Side-chain recognition between a minibinder and a helix-turn-helix domain protein

A tryptophan, the only one in the target chain, lay between a leucine and an isoleucine on a β-strand of the binding site. The target was a TFIIEalpha/SarR/Rpc3 HTH domain-containing protein, and its designed partner was a helical minibinder of 91 residues.

Target sequence: MNTYNEKEIIHYPNLRTMLMVEKILRDADKMIDREELKRRLPTKVMHQTLNLILKYLEEKGMIIDSHKGILWIYNPSPKLKKAIENAREI

Starting binder sequence: MSELIEAIREALDYQEGISEVSRRKIEVALDYLEEDAGRLSDEMKRSILRFMLSELKKFASRDDEKFREALRRAREERYISEEEVRYFLRR

Modelled complex:
Amino acid sequence: MNTYNEKEIIHYPNLRTMLMVEKILRDADKMIDREELKRRLPTKVMHQTLNLILKYLEEKGMIIDSHKGILWIYNPSPKLKKAIENAREI
Amino acid sequence: MSELIEAIREALDYQEGISEVSRRKIEVALDYLEEDAGRLSDEMKRSILRFMLSELKKFASRDDEKFREALRRAREERYISEEEVRYFLRR
């Protein structure tokens, strides 16, 4: 078993876990850290998986991941949605 | 950007009735923006700015001079549109 085998597992986030993390952060009234986030998750999430999810959310401009905590910042305005609709022509 | 960050800090300091939670959120966002402005995308900068302005809007009075100055600078630097300025000034 010197070739790739079942022991080498790539831990990518599944959609359900990503949605749960997003919901917890979106619904939090204040900044929370990784320990609090793990406590609020209904399932155990590997450290590497959580870091991938947080990096993805940060790259999309939805959170700030700081040493002081994780902050939900995403807030698309109704005007942005309206501007997109106005730019479309049928 | 540094002048816009300072304008937002002044608007925040003007808010004597702001909740401690909201104040800390804005402070963390300001520090993040200041430390990383050169490497942040325009999209990320806009997201952070919109977040901070939305939090300030919750507490700013109708004639809040500092909040209006922050909006003016954000518009002048083209981070928000004239439509967004009107949105943030709406009661």

Every structure and every effect on binding described here was computed rather than measured. At the outset, binder helices 2 and 3 covered the target's strand residues Ile64 and Leu71 and the adjoining loops, while helix 5 reached target Pro78. Each variant was made from, and compared with, the best design so far, called the parent. All substitutions were in the binder.

1. The substitution p.Phe51His was predicted to make the binder hold its target far less well. In helix 3, Phe51 had rested against target Leu71 and Ile73, whereas histidine reached only Ile73. The smaller, more polar ring was probably a poor partner for these aliphatic side chains.

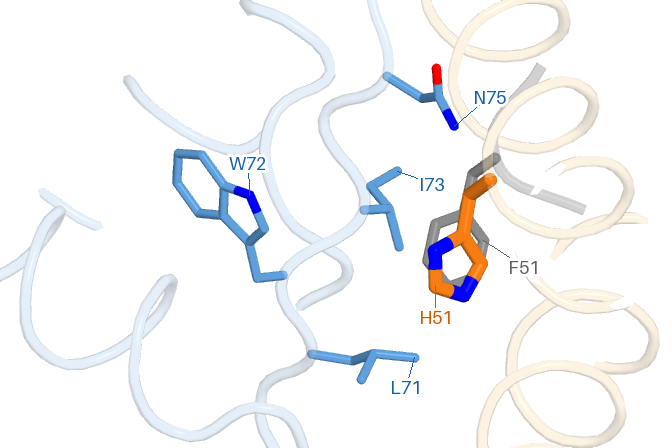
The p.Phe51His site, with the old side chain in gray, the new one in orange, and target Leu71, Trp72, Ile73 and Asn75 in blue. Throughout, dashed lines are the polar contacts of just the one model drawn; the text follows the consensus of the predictions, so the two can differ.

2. For p.Ile8Val, computed binding moved in neither direction. Neither side chain at this helix 1 position made lasting contact with the target. Binder Glu84 newly met target Pro78, without evident benefit.

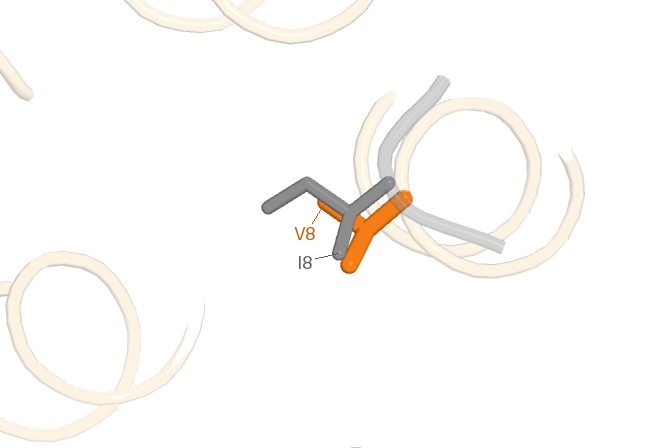
The p.Ile8Val site, with no target residue near enough to be drawn.

3. The modelled affinity of p.Tyr32Leu was far lower than the parent's. Tyr32, in helix 2, had hydrogen-bonded to target Glu58 while lying against target Ile64. Leucine offers neither a hydroxyl nor a flat ring, which may explain the loss, but the variant could not be placed reliably on the target and its contacts remained unknown.

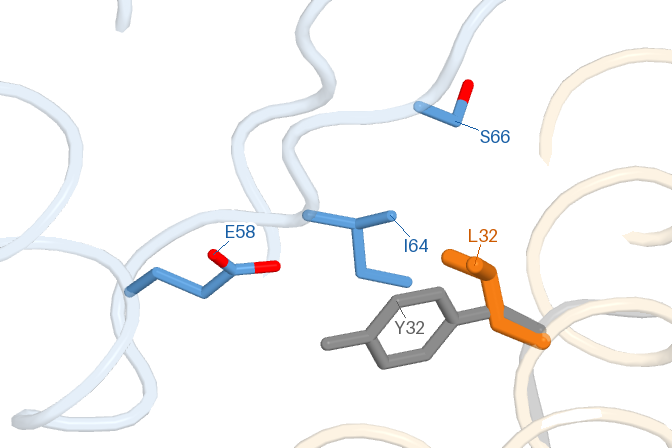
The p.Tyr32Leu variant laid onto the parent's pose, beside target Glu58, Ile64 and Ser66.

4. On this prediction, p.Arg50Ser would leave binding about the same. Arg50, in helix 3, had donated a hydrogen bond to the backbone of target Asn75, a residue that serine only grazed. The bond apparently contributed little, as often happens when water can take its place.

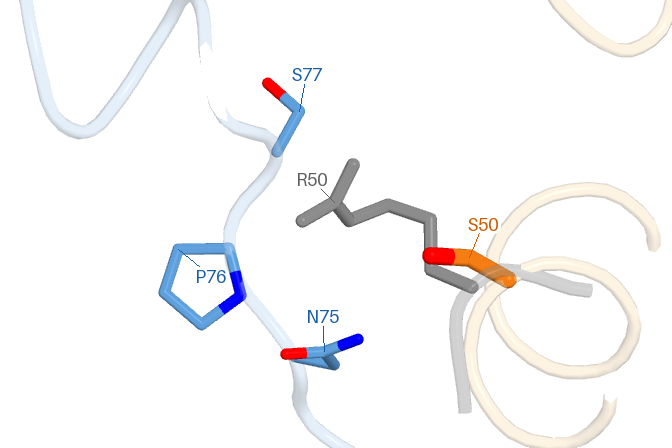
The p.Arg50Ser site with target Asn75, Pro76 and Ser77.

5. The computed verdict on p.Arg39Lys/p.Glu83Gly was that the pair was inconsequential. Position 39, in helix 2, had no steady partner before or after, while Gly83, in helix 5, brushed target Ala83. The binder shifted, bringing its Glu84 onto target Ala83 and moving its Arg50 from target Asn75 to Ile84, with no net gain.

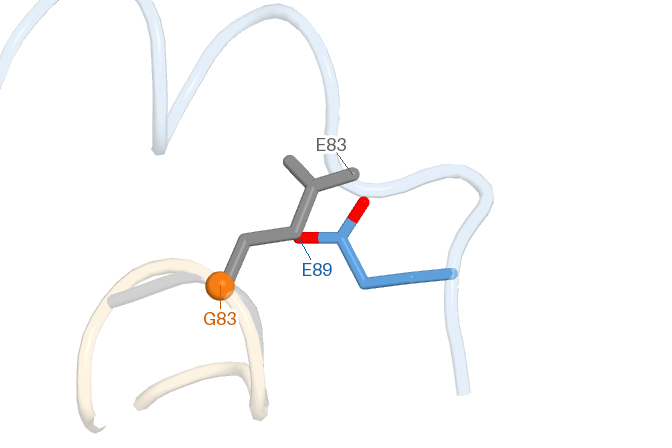
The p.Glu83Gly site near target Glu89, with the parent laid onto the new pose.

6. The predicted effect of p.Arg50Lys was neutral for binding. Lysine preserved the positive charge but gave up the hydrogen bond to the backbone of target Asn75. Like serine, it suggested that this bond was dispensable.

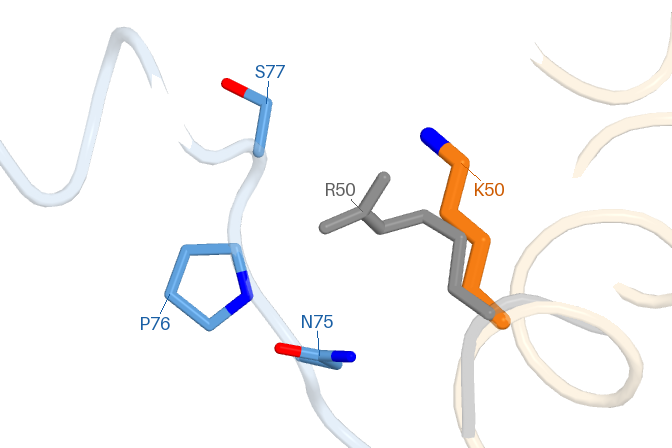
The p.Arg50Lys site with target Asn75, Pro76 and Ser77.

7. With p.Tyr32Met, the design was expected to bind worse. Methionine maintained the contact with target Ile64 but lost the hydrogen bond to target Glu58, and other helix 2 contacts rearranged. Hydrophobic contact alone seemed insufficient here, and the starting design remained the parent.

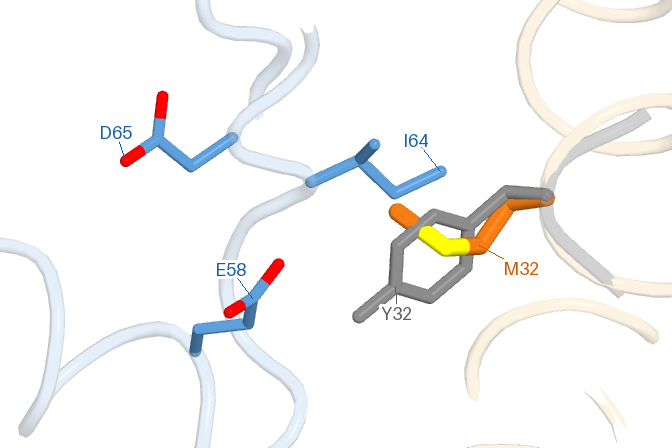
The p.Tyr32Met site with target Glu58, Ile64 and Asp65.

8. For p.Glu83Ala, the direction of predicted binding was upward, and this variant became the parent. Glutamate had found no steady partner, whereas the new methyl group met the target's own Ala83. Replacing a charge with a small nonpolar group plausibly let the two helices settle together. The pose shifted, and binder Lys25 exchanged a backbone hydrogen bond for a salt bridge with target Asp29. Binder Val28 and Tyr32 gained target Leu71 and Ser66, respectively, while binder Val21 and Arg24 left target Lys30 and Met31.

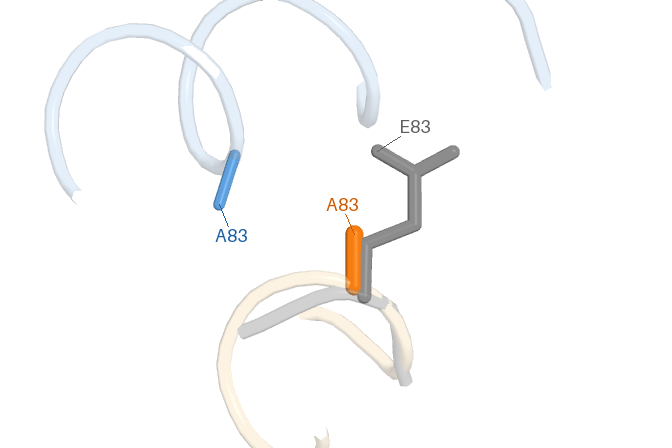
The p.Glu83Ala site beside target Ala83, with the earlier binder laid onto the new pose.

9. The affinity of p.Lys25Val/p.Tyr32Arg was computed to be lower than that of the new parent. In helix 2, Val25 still touched target Leu71 but could not form the salt bridge to target Asp29. Arg32 kept target Ile64 and paired with Glu58, but lost Ser66. Either substitution could have been responsible, and the new ion pair did not rescue the combination.

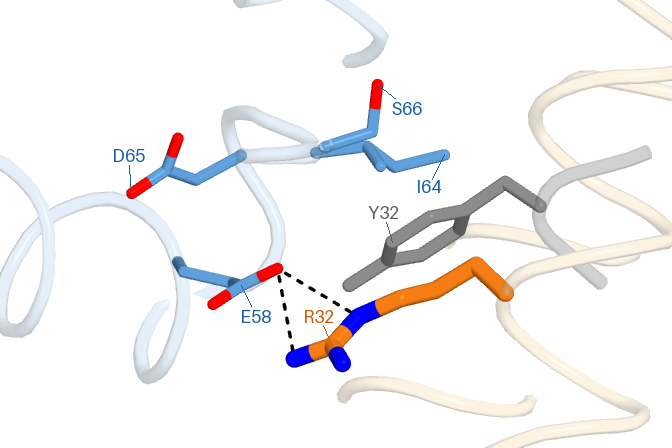
The p.Tyr32Arg site with target Glu58, Ile64, Asp65 and Ser66.

10. As modelled, p.Glu43Phe would make binding no different. In helix 3, a glutamate with no steady partner gave way to a ring lying against target Lys60 and Gly61. Losses elsewhere, including the contact between binder Met44 and target Ile64, may have offset the added surface.

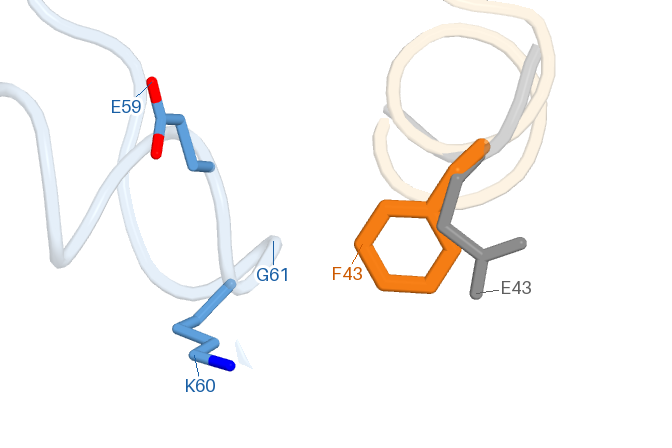
The p.Glu43Phe site with target Glu59, Lys60 and Gly61.

11. The p.Phe51Leu variant was judged severely detrimental to predicted binding. Like histidine, leucine retained target Ile73 and lost target Leu71. Because leucine is nonpolar, polarity could not explain both results, and the breadth of the phenyl ring seemed the likelier requirement.

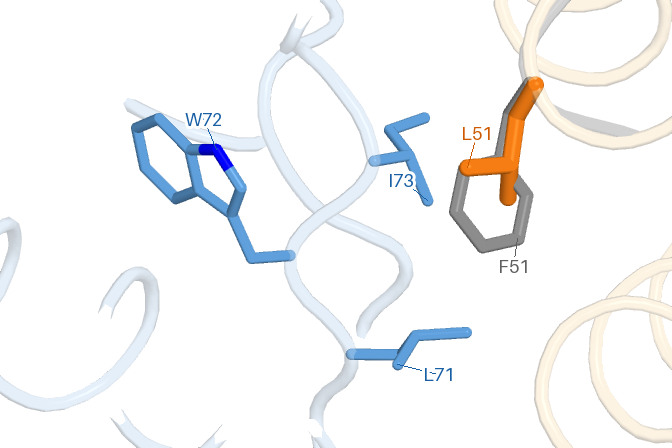
The p.Phe51Leu site with target Leu71, Trp72 and Ile73.

12. The computed effect of p.Phe51Met/p.Ser81Val was strongly unfavorable for binding. Met51 also held target Ile73 without Leu71. In a binder loop, Val81 lost serine's faint contacts with target Ala83 and Ala87, and the pose shifted. The result resembled the other replacements of Phe51, although the two substitutions were not separated.

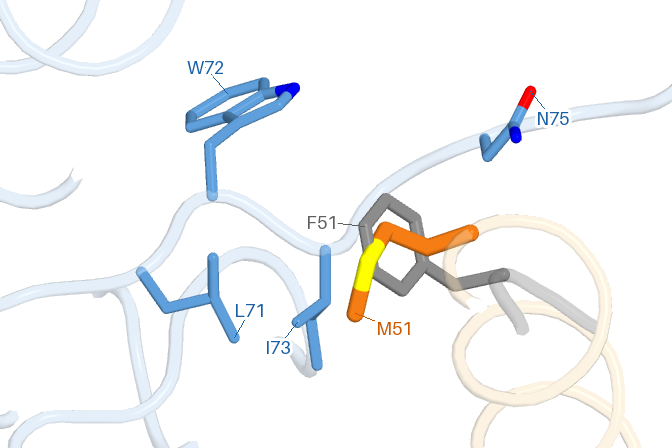
The p.Phe51Met site with target Leu71, Trp72, Ile73 and Asn75.

13. With p.Phe59Tyr, the design was predicted to bind no differently. Neither ring at this helix 3 position engaged the target steadily. Target Lys68 switched its salt bridge from binder Glu35 to binder Asp31, apparently an even exchange.

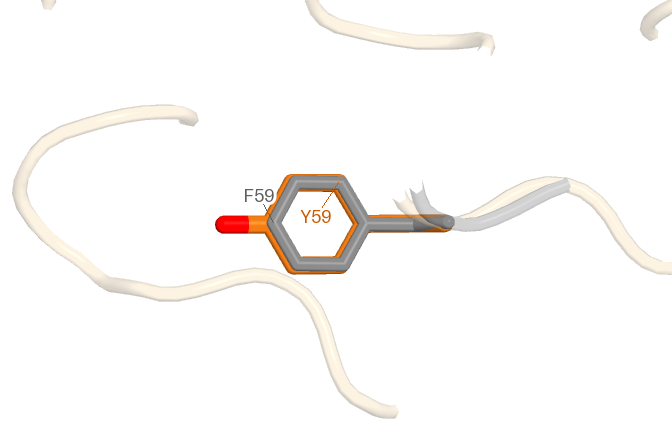
The p.Phe59Tyr site, with no target residue near enough to be drawn.

14. For p.Val21Asn/p.Lys58Asn, modelled binding moved upward, and both substitutions were carried forward. In helix 2, Val21 had only skimmed target Asp29, whereas asparagine hydrogen-bonded to its backbone. Binder Lys25 also gained contact with target Lys30. Binder position 58, in helix 3, had no steady partner in either form. An amide suits the backbone of a loop, so Asn21 was the more visible explanation, but neither substitution was tested alone.

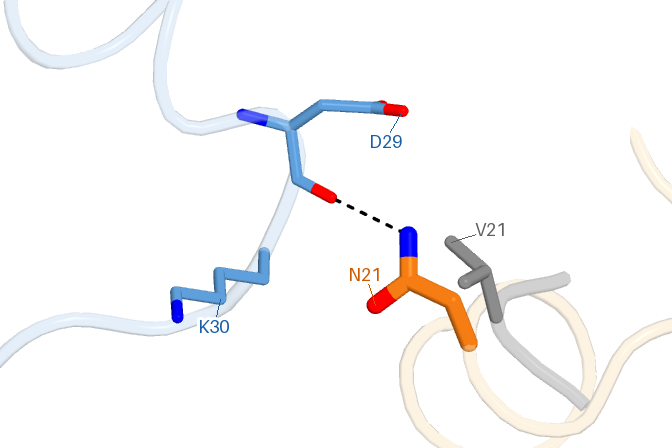
The p.Val21Asn site with target Asp29 and Lys30.

15. The expected affinity of p.Ala83Val/p.Glu84Asn was lower than the parent's. Binder Ala83 had touched target Ala83, and binder Glu84 had lain across target Ala83 and Ile84. Neither replacement kept these contacts, and the pose moved. Branched valine may have fitted poorly between the helices, or asparagine may have been too short. Both are also weaker helix formers than the residues they replaced.

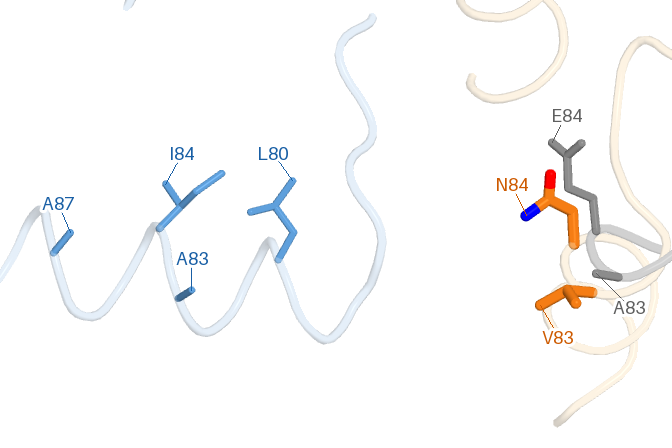
The p.Ala83Val/p.Glu84Asn sites with target Leu80, Ala83, Ile84 and Ala87.

16. By prediction, p.Arg90Leu would make binding neither stronger nor weaker. This loop position near the binder's C-terminus had no persistent target contact with either side chain. Binder Lys25 lost its contact with target Lys30 at no apparent cost.

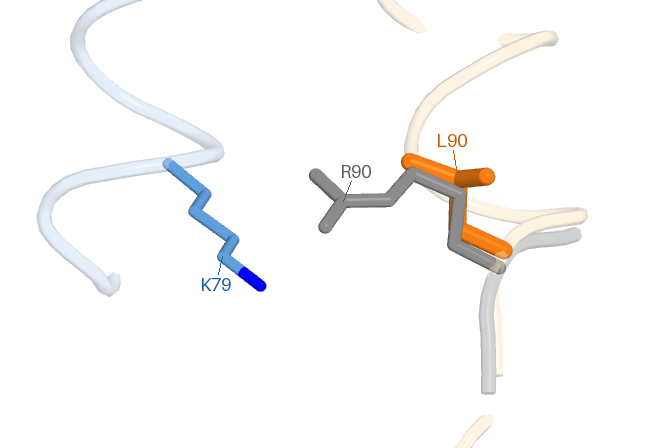
The p.Arg90Leu site with target Lys79.

17. The verdict on p.Tyr87Lys was that it harmed computed binding. Tyr87, in helix 5, had hydrogen-bonded to target Ser77 and leaned on target Lys79 and Leu80, whereas lysine scarcely reached target Pro78. Loss of the ring probably mattered, and a positive charge near target Lys79 may have added repulsion.

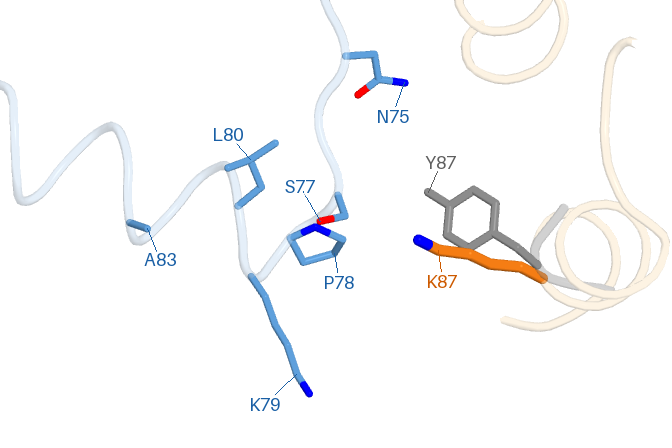
The p.Tyr87Lys site with target residues including Ser77, Pro78, Lys79 and Leu80.

18. The modelled effect of p.Arg39Tyr/p.Glu84Asp was unfavorable for binding. In this parent, binder Arg39 formed a salt bridge with target Glu58, which tyrosine could not replace. Asp84 kept glutamate's charge but lost target Ala83 and Ile84 as the pose shifted. Together with the earlier asparagine, this hinted that length mattered at binder position 84, although both shortenings came with a second substitution.

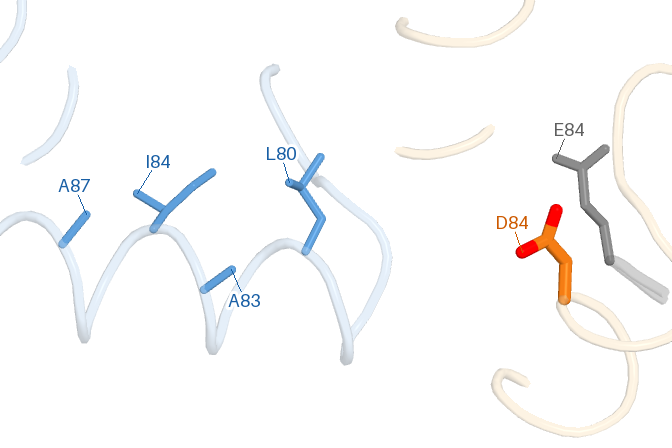
The p.Glu84Asp site with target Leu80, Ala83, Ile84 and Ala87.

19. The substitution p.Val28Phe was predicted to make the design bind better, and it was retained. Val28, in helix 2, had touched target Met31 and Leu71. Phenylalanine kept both and extended to target Ile64, Lys68 and Gly69, while binder Ser47 gained target Gly61. The ring seemingly filled a largely nonpolar hollow that valine had only partly occupied.

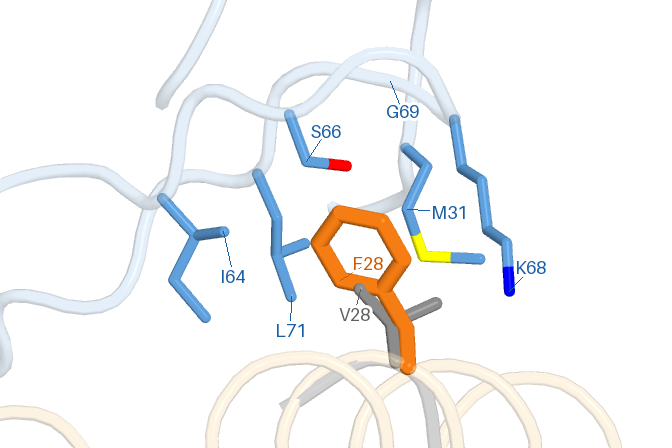
The p.Val28Phe site with target Met31, Ile64, Ser66, Lys68, Gly69 and Leu71.

The best design overall carried p.Val21Asn/p.Val28Phe/p.Lys58Asn/p.Glu83Ala. Its predicted binding was far better than that of the starting design, and its interface was modelled with confidence.

Final binder sequence: MSELIEAIREALDYQEGISENSRRKIEFALDYLEEDAGRLSDEMKRSILRFMLSELKNFASRDDEKFREALRRAREERYISEAEVRYFLRR

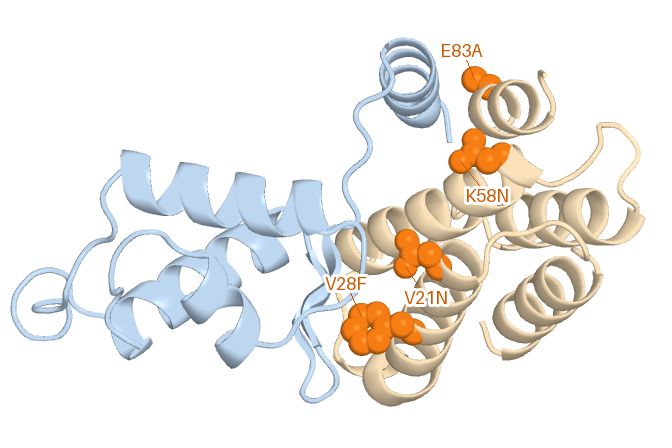
The final complex, with the target in pale blue, the binder in pale orange, and side chains that differ from the start as orange spheres.

The predictions favored aromatic side chains over the target's nonpolar strand surface. Binder Phe51 spanned target Leu71 and Ile73, binder Phe28 covered target Met31, Ile64 and Leu71, and binder Tyr32 combined contact with target Ile64 and a hydrogen bond to Glu58. At the edge, the preferred design met target Asp29 with an amide at binder position 21 and a positive charge at 25, though neither contribution was isolated. Against the target helix bearing Leu80, Ala83 and Ile84, the predictions favored alanine at binder position 83, tyrosine at 87 and, less certainly, a side chain as long as glutamate at 84.

They disfavored smaller or nonaromatic replacements at binder positions 32 and 51, lysine at 87, and the paired substitutions that shortened Glu84. The changes tried at binder positions 8, 43, 50, 59 and 90 made little predicted difference, even when a contact was added or a hydrogen bond removed.